The target was the restriction alleviation protein Lar from Lachnospiraceae.

Target sequence: MRKEWIDIIPQIANDFDSIHQIKCPNCGKNEMEYIYIGDKKTKIGYLQIWCNECLKGIYVSRAVAPQNARFVTYDDDLKNIVPKYEFIEG

Starting minibinder sequence: QLKYYDFNGKPVYYDPDVPYYGGYDVKGLSEKQIVLFNLVIYLAAEYLDSEEAKKFVKKVIKIVKKNKNMSEKEKKKLIKLLEKFVKSL

A model of the two together, with the target as the first chain:
């Protein structure tokens, strides 16, 4: 399970739109979503990936949001953007 | 110790929680490609042992080769860096 979630990270980093073609490793539904969260100036922060159906997800720290990625800052209200999901270990 | 390369290709050294990987010249890569490379290094160091990391990076190389939105020059540069990283594992 963890390796399948880790494998999603480079797919999203390589092509943001690939998220729409990835099935959740936990439930199999096509409900995956991503977001970069970070400092407004440096863009350093986290990449979060989760499934809107089963609410499982993973994050990776030390991610730097590139141009045109879906991105929010630490000052934004994340409750309307990122649901409370359960972390896949790792 | 090196943590990642910023969007200008400059190394960033001051994250004690991530093993460093020096010796990679990322100049000429796009922001997306530098982000991809940095994430690969970090994931390999933080979450994977050497054998898992080699398999993971080889999968990333396949993803890069199939990317229709990346020029052959960009693919060649990024793949060369990823292959160098595999050798270091």
């Amino acid at each position: 399970m963890r390796k399948e979630w880790i494998d999603i990270i480079p797919q999203i980093a390589n092509d943001f739109d690939s998220i729409h073609q990835i099935k959740c490793p936990n439930c199999g539904k096509n409900e995956m979503e991503y977001i970069y969260i970070g400092d407004k100036k440096t863009k350093i922060g986290y990449l979060q990936i989760w499934c809107n159906e089963c609410l499982k997800g993973i994050y990776v720290s030390r991610a730097v949001a590139p141009q045109n990625a879906r991105f929010v800052t630490y000052d934004d209200d994340l409750k309307n953007i990122v649901p409370k999901y359960e972390f896949i270990e790792g | 110790q090196l943590k990642y390369y910023d969007f200008n290709g400059k190394p960033v050294y001051y994250d004690p929680d991530v093993p460093y990987y020096g010796g990679y010249d990322v100049k000429g890569l796009s922001e997306k490609q530098i982000v991809l490379f940095n994430l690969v290094i970090y994931l390999a160091a933080e979450y994977l042992d050497s054998e898992e990391a080699k398999k993971f990076v080889k999968k990333v190389i396949k993803i890069v080769k199939k990317n229709k939105n990346m020029s052959e020059k960009e693919k060649k540069k990024l793949i060369k860096l990823l292959e160098k990283f595999v050798k270091s594992l």

Every structure and binding outcome described here comes from computation, and none was measured in an experiment.

## Mutant 1: V35Y + F56W + N67Q

The V35Y + F56W + N67Q mutant was predicted to bind far worse than the starting design. Binder V35, in the first helix, had rested against target V64 and P66, while binder F56, in the second, had covered target I6 and P10. The binder's loop residue N67 had hydrogen-bonded to target N14.

The mutant could not be placed reliably on the target. All three side chains grew, so crowding was a plausible cause, though no single replacement could be blamed. The starting design was kept.

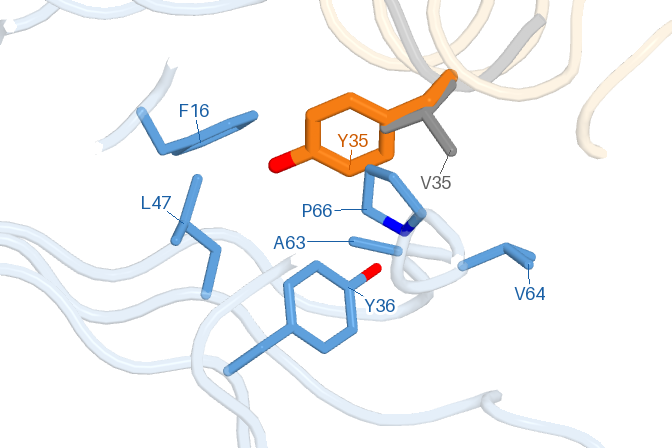
V35Y is shown with target F16, V64 and P66, with the old side chain in gray, the new one in orange and target residues in blue. Dashes in these pictures mark polar contacts in a single prediction; only those that persist from model to model count as bonds in the text.

## Mutant 2: F7L + L43E

For predicted binding, F7L + L43E was strongly detrimental. Binder F7 lay in a loop without lasting target contact, but L43, in the first helix, had met target I9 and V60. No dependable bound structure emerged, and the pair was discarded. Burying a charge against hydrocarbon side chains is costly, which made glutamate the likelier culprit, although it was not tested alone.

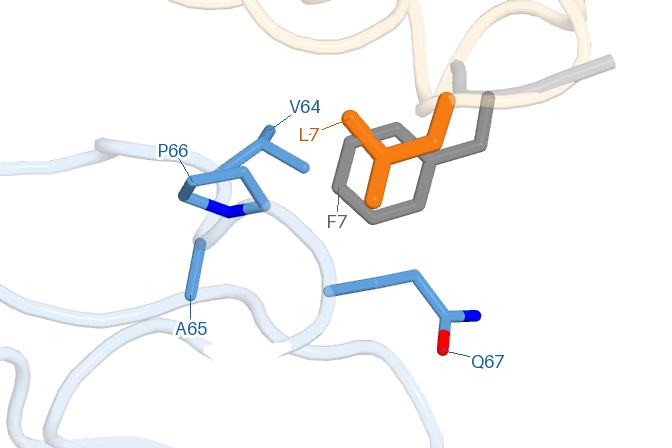
F7L is shown with target V64, A65, P66 and Q67.

## Mutant 3: N67S

N67S, when placed in the best design so far, left predicted binding about where it was. Asparagine had lain against target N14 and hydrogen-bonded to it, including to its backbone. The shorter serine still hydrogen-bonded to N14 but lost the backbone bond and the packing.

Elsewhere, binder L39 reached target L47, and binder Y47 gained contact with target F87 and a hydrogen bond to the backbone of target Y59. Gains and losses may have balanced, and the replacement was not adopted.

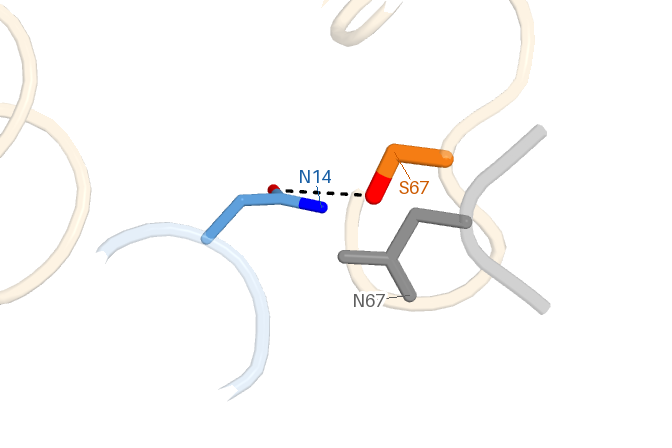
N67S is shown with target N14.

## Mutant 4: L43I

Following L43I, the modelled complex showed essentially unchanged binding. Leucine had touched both target I9 and V60, whereas isoleucine touched only I9, and binder Y47 lost contact with target I6. The position apparently tolerated a differently branched hydrophobic side chain, consistent with charge having been the problem in mutant 2. Leucine stayed.

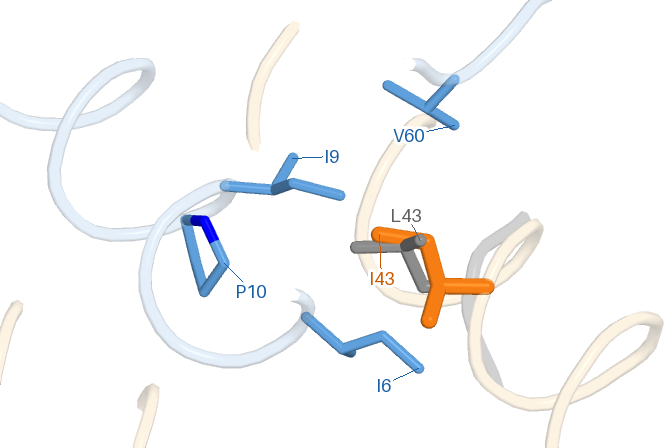
L43I is shown with target I6, I9, P10 and V60.

## Mutant 5: D15W + E31N + I63N

The binder was altered by D15W + E31N + I63N, and its predicted grip was greatly loosened. Binder D15, in a loop, had no regular target partner. E31, in the first helix, had hydrogen-bonded to the backbone of target Q67, and I63, in the second, had leaned on target Q11 and N14.

The mutant's position on the target was uncertain. Asparagine might have been too short at position 31 or too polar at 63, and it is a poor helix former at either. These effects could not be separated from that of the tryptophan, and the mutant was rejected.

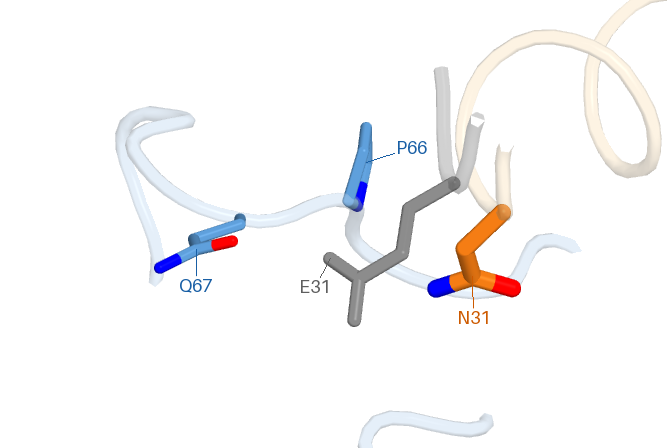
E31N is shown with target P66 and Q67.

## Mutant 6: F7Q + E52R

Upon F7Q + E52R, the complex was predicted to form less readily. Binder F7 had no stable contact to lose, but E52, in the second helix, had formed a salt bridge with target K3. Arginine would turn that attraction into repulsion between positive charges. This remained an inference, since two residues changed and no trustworthy binding mode was found. Neither replacement was kept.

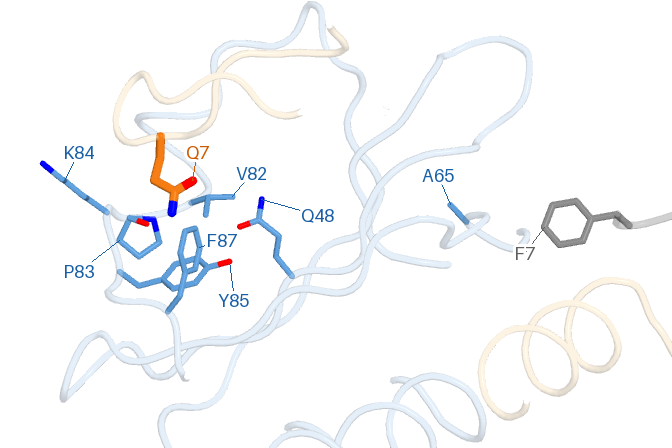
F7Q, laid onto the earlier design's pose, is shown with target A65, P83, Y85 and F87.

## Mutant 7: V35G + L39A

The V35G + L39A mutant was dropped, with weaker predicted binding. These binder residues sat one turn apart in the first helix, V35 against target V64 and P66, and L39 against target V60 and A63. The mutant had no well-defined placement. Trimming both side chains probably removed useful hydrophobic surface, and glycine may also have destabilized the helix.

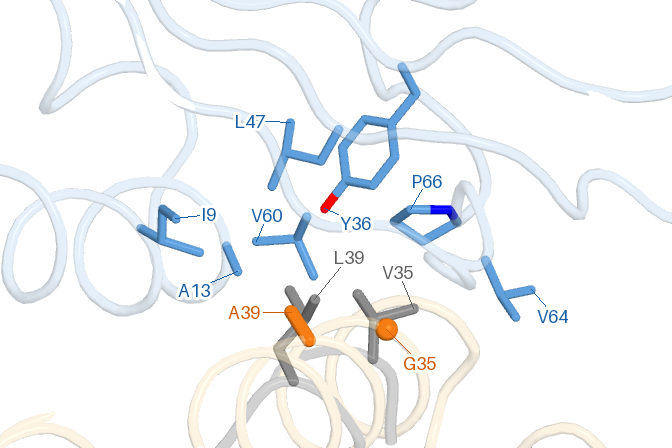
L39A and V35G are shown with target I9, L47, V60, V64 and P66.

## Mutant 8: D17T

For predicted binding, D17T was beneficial, and this mutant became the best design so far. Neither aspartate nor threonine at this binder loop position made lasting contact with the target.

The differences appeared elsewhere. Binder Y4 gained contact with target S61, and the backbones of binder Y5 and D6 hydrogen-bonded to target Y46, while binder L36 eased away from target P10. Removing the charge may have changed how the binder's N-terminal region settled, but no direct contact explained the gain.

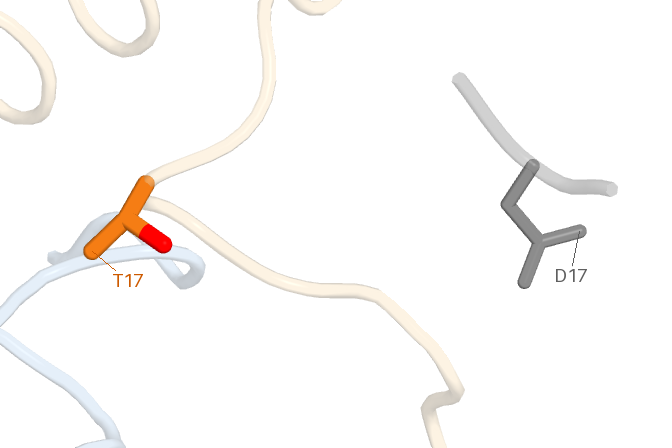
D17T is shown with the old binder laid onto the new pose and no target residue close enough to draw.

## Mutant 9: L39K + K59E + I63E

L39K + K59E + I63E, when placed in the best design so far, shifted predicted binding sharply for the worse. Binder L39 had been nestled against target I9 and V60. In the binder's second helix, K59 had formed a salt bridge with target D7, and I63 had touched target Q11 and N14.

No credible complex was obtained, and the mutant was set aside. It put charges in place of two hydrophobic residues and set an acid opposite target D7, any of which could have contributed.

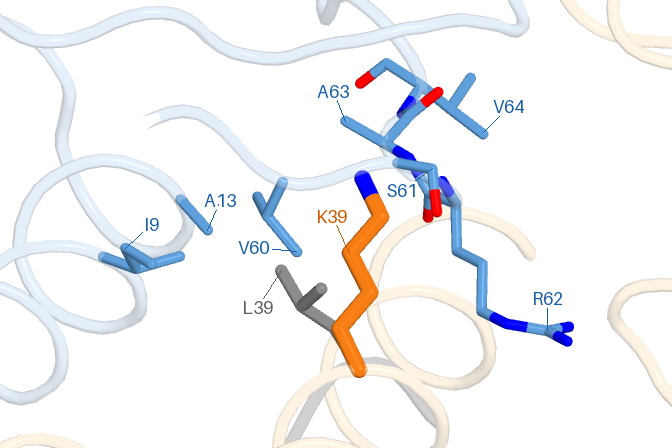
L39K, laid onto the earlier design's pose, is shown with target I9, A13, V60 and A63.

## Mutant 10: L36T

Following L36T, predicted binding was severely impaired. Binder L36, in the first helix, had only grazed target P10, A13 and N14, yet the mutant could not be positioned with any certainty.

Such light contacts did not explain so large a loss. Threonine is smaller, more polar and less suited to a helix, so leucine may have been supporting the binder's own structure as well as the interface. Leucine was retained.

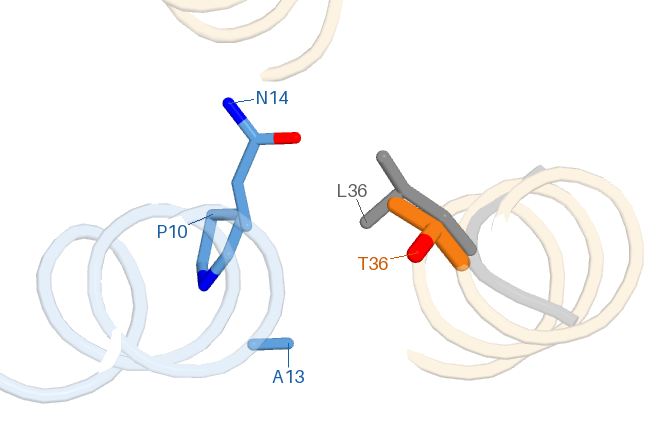
L36T is shown with target P10, A13 and N14.

## Mutant 11: F7K + Y42S + N67S

The binder was altered by F7K + Y42S + N67S, and its predicted grip was tightened. All three replacements were carried forward, although each reduced direct contact. Binder F7 had by now come to touch target Y59 and F87, with a backbone hydrogen bond to target Y46, and lysine kept none of this. In the first helix, binder Y42 had lain against target V60 and R62, whereas serine only brushed the V60 to R62 stretch. Binder S67 lacked asparagine's hydrogen bond to target N14.

The binder also shifted on the target. Its P19 met target I44, and its E31 engaged target P66 and the backbone of Q67, while its Y4 left target I44, G45 and S61. Losing aromatic bulk may have allowed a better overall fit. N67S alone had been neutral in the starting design, but credit could not be assigned here.

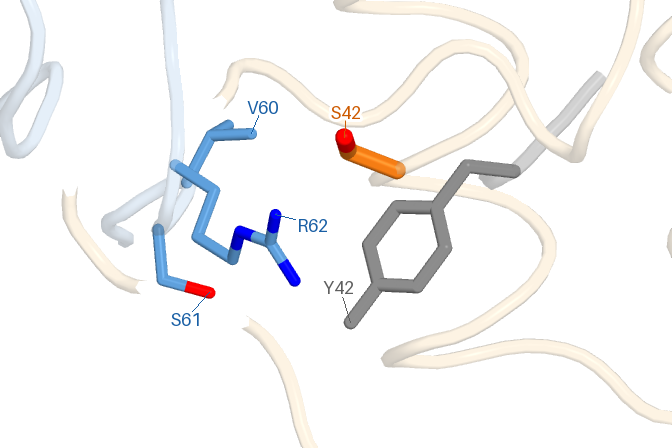
Y42S is shown with target V60, S61 and R62.

## Mutant 12: K3R + A45L

Upon K3R + A45L, the complex was predicted to form about as readily as before. Binder K3, in the first strand, had hydrogen-bonded to target Y46 and touched target S61, and arginine maintained neither contact. Binder position 45, in the first helix, had no consistent target partner as alanine or leucine. The lysine's contacts therefore seemed dispensable, and the best design so far stood.

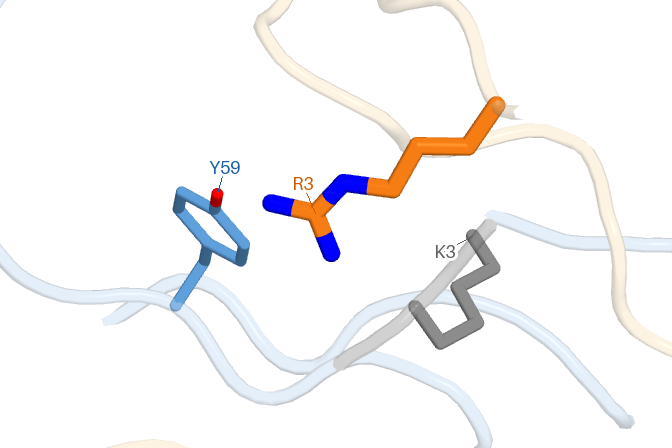
K3R, with the old binder laid onto the new pose, is shown with target Y59.

## Mutant 13: I34L + N69D

The I34L + N69D mutant was a keeper, predicted to bind the target better. Binder I34, in the first helix, had skimmed target V64, and leucine made no regular contact. In the loop after the second helix, binder N69 had rested on target N14. Aspartate preserved that contact and added a hydrogen bond, while binder K32 lost its bond to the backbone of target N14.

A carboxylate is a good acceptor for an amide's hydrogen bond, and leucine favors helices more than isoleucine does. Either could have helped, and both went forward.

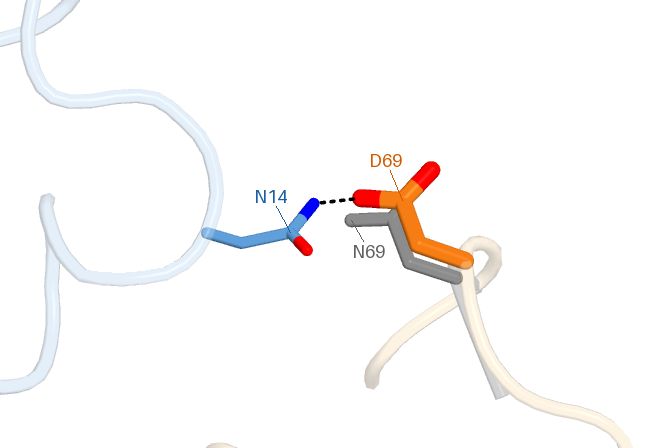
N69D is shown with target N14.

## Mutant 14: K3D + L48H

For predicted binding, K3D + L48H was detrimental, and the pair was not kept. Binder K3 had lain against target R62, and L48, in the loop after the first helix, against target I6. Neither new residue held on to the target.

The binder moved, pulling its V35 off target F16 and its L39 off target I9 and F16. Binder E46 gained a salt bridge with target R2 and contact with I6, and binder K32 regained its bond to the backbone of target N14. These gains apparently did not offset the lost hydrophobic packing.

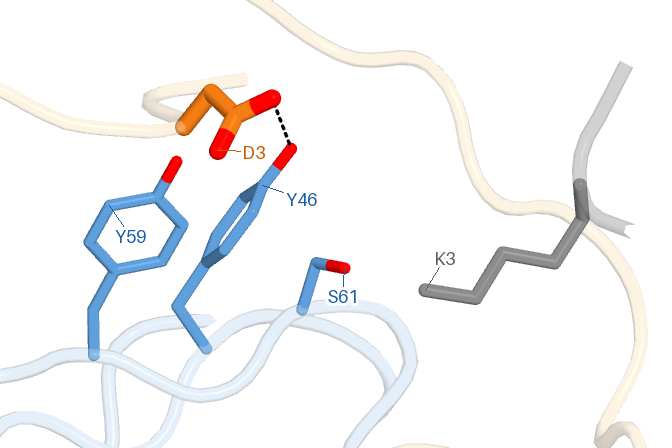
K3D, with the old binder laid onto the new pose, is shown with target Y46, Y59 and S61.

## Mutant 15: K3N

K3N, when placed in the best design so far, made little difference to predicted binding and was not adopted. Asparagine gave up the contact between binder K3 and target R62 at no evident cost. This pointed toward L48H as the problem in mutant 14, although aspartate's negative charge could not be ruled out.

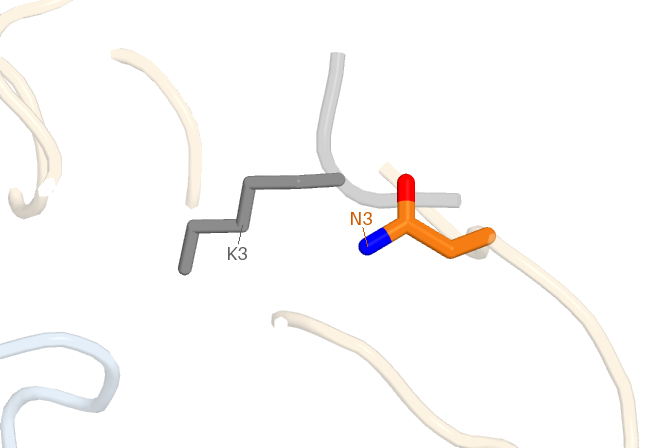
K3N is shown with the old binder laid onto the new pose and no target residue close enough to draw.

## Mutant 16: V35I + E46W + E52K

Following V35I + E46W + E52K, the modelled complex showed greatly impaired binding, and the mutant was discarded. Binder I35 kept valine's contacts with target F16 and P66 and added V64. However, W46, in the binder's first helix, lost glutamate's hydrogen bond to target S61. Binder K52 lost the salt bridge to target K3 and merely brushed target G90.

Binder Y47 also traded target I6 and I58 for Y59, and binder E31 left target P66. As in mutant 6, reversing the charge at position 52 accompanied a loss, which suggested that the salt bridge mattered without isolating it.

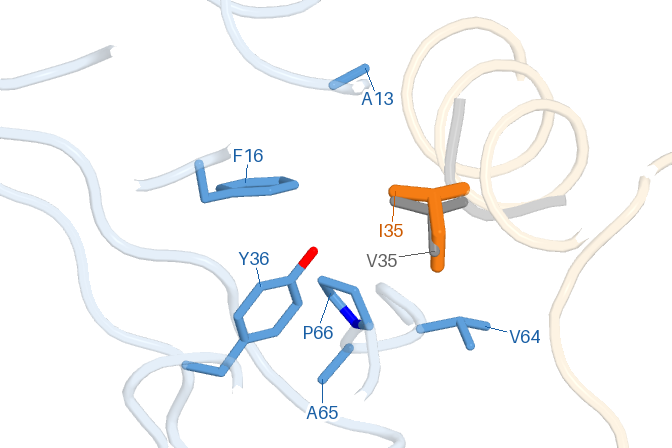
V35I is shown with target F16, V64 and P66.

## Mutant 17: Y20A + E46I + Y47F

The binder was altered by Y20A + E46I + Y47F. Its predicted grip was loosened, and the replacements were rejected. The binder's loop residue Y20 had lain against target R62, whereas alanine only grazed target V64. Binder I46 could not reproduce glutamate's hydrogen bond to target S61.

Binder Y47, in the first helix, had contacted target R2, I6, I58 and F87 and hydrogen-bonded to the backbone of target Y59. Phenylalanine kept only I6, suggesting that the hydroxyl had helped hold the ring in place. Binder Y14 and P19 also lost target contacts, so the damage could not be traced to one replacement.

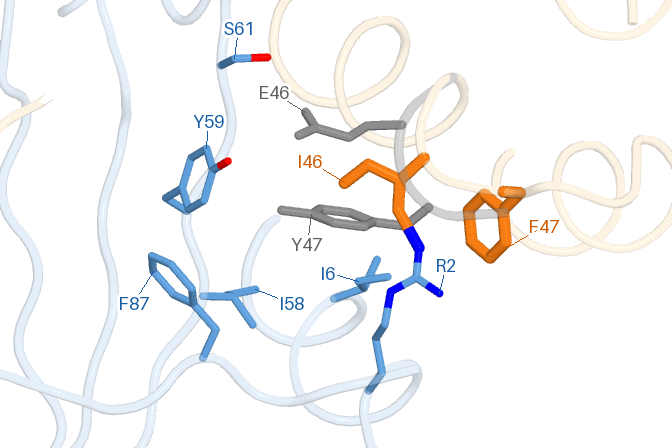
Y47F and E46I are shown with target R2, I6, I58, Y59, S61 and F87.

## The final design

The best design overall was mutant 13, carrying F7K + D17T + I34L + Y42S + N67S + N69D. It was predicted to bind far better than the starting design, with a confidently modelled interface.

Final sequence: QLKYYDKNGKPVYYDPTVPYYGGYDVKGLSEKQLVLFNLVISLAAEYLDSEEAKKFVKKVIKIVKKSKDMSEKEKKKLIKLLEKFVKSL

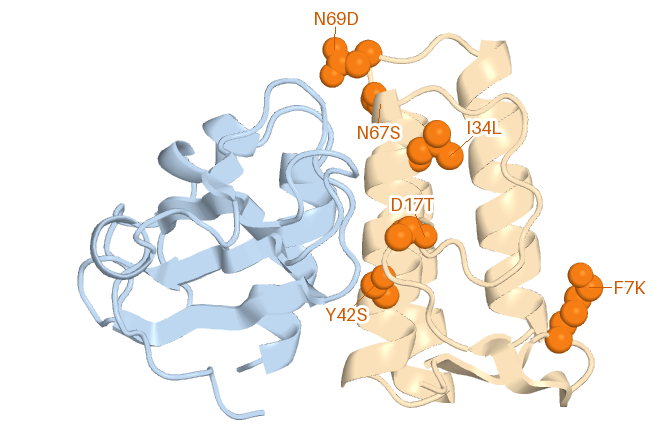
The final complex is shown with the target in pale blue, the binder in pale orange and the side chains that differ from the start as orange spheres.

## What the target wants from a binder

The predictions favored hydrophobic side chains along the binder's first helix: V35 against target F16 and P66, L36 against P10 and A13, L39 against I9, F16, L47 and V60, and L43 against I6, I9 and V60. Isoleucine was tolerated at position 43. Binder L48, F56, V60 and I63 extended this cover over target I6 and P10, and binder Y47 suited a site offering both hydrophobic neighbors and the backbone of target Y59.

Around that core, the predictions favored matched polar partners: binder E52 opposite target K3, binder K59 opposite target D7, and hydrogen bonds from binder E31, N38, E46 and D69 to target Q67, the R62 and V64 backbone, S61 and N14, respectively. Binder positions 3 and 67 tolerated substitution, and the favored design did without aromatic rings at 7 and 42.

The predictions disfavored threonine at binder position 36, along with mutants that charged, sharply trimmed or greatly enlarged the hydrophobic core, reversed either salt bridge, or removed the hydrogen-bonding groups at 46 and 47. Most of these warnings came from combined replacements, so they were less certain for any one residue. The predicted gains came from changes around the core, with the core itself left intact.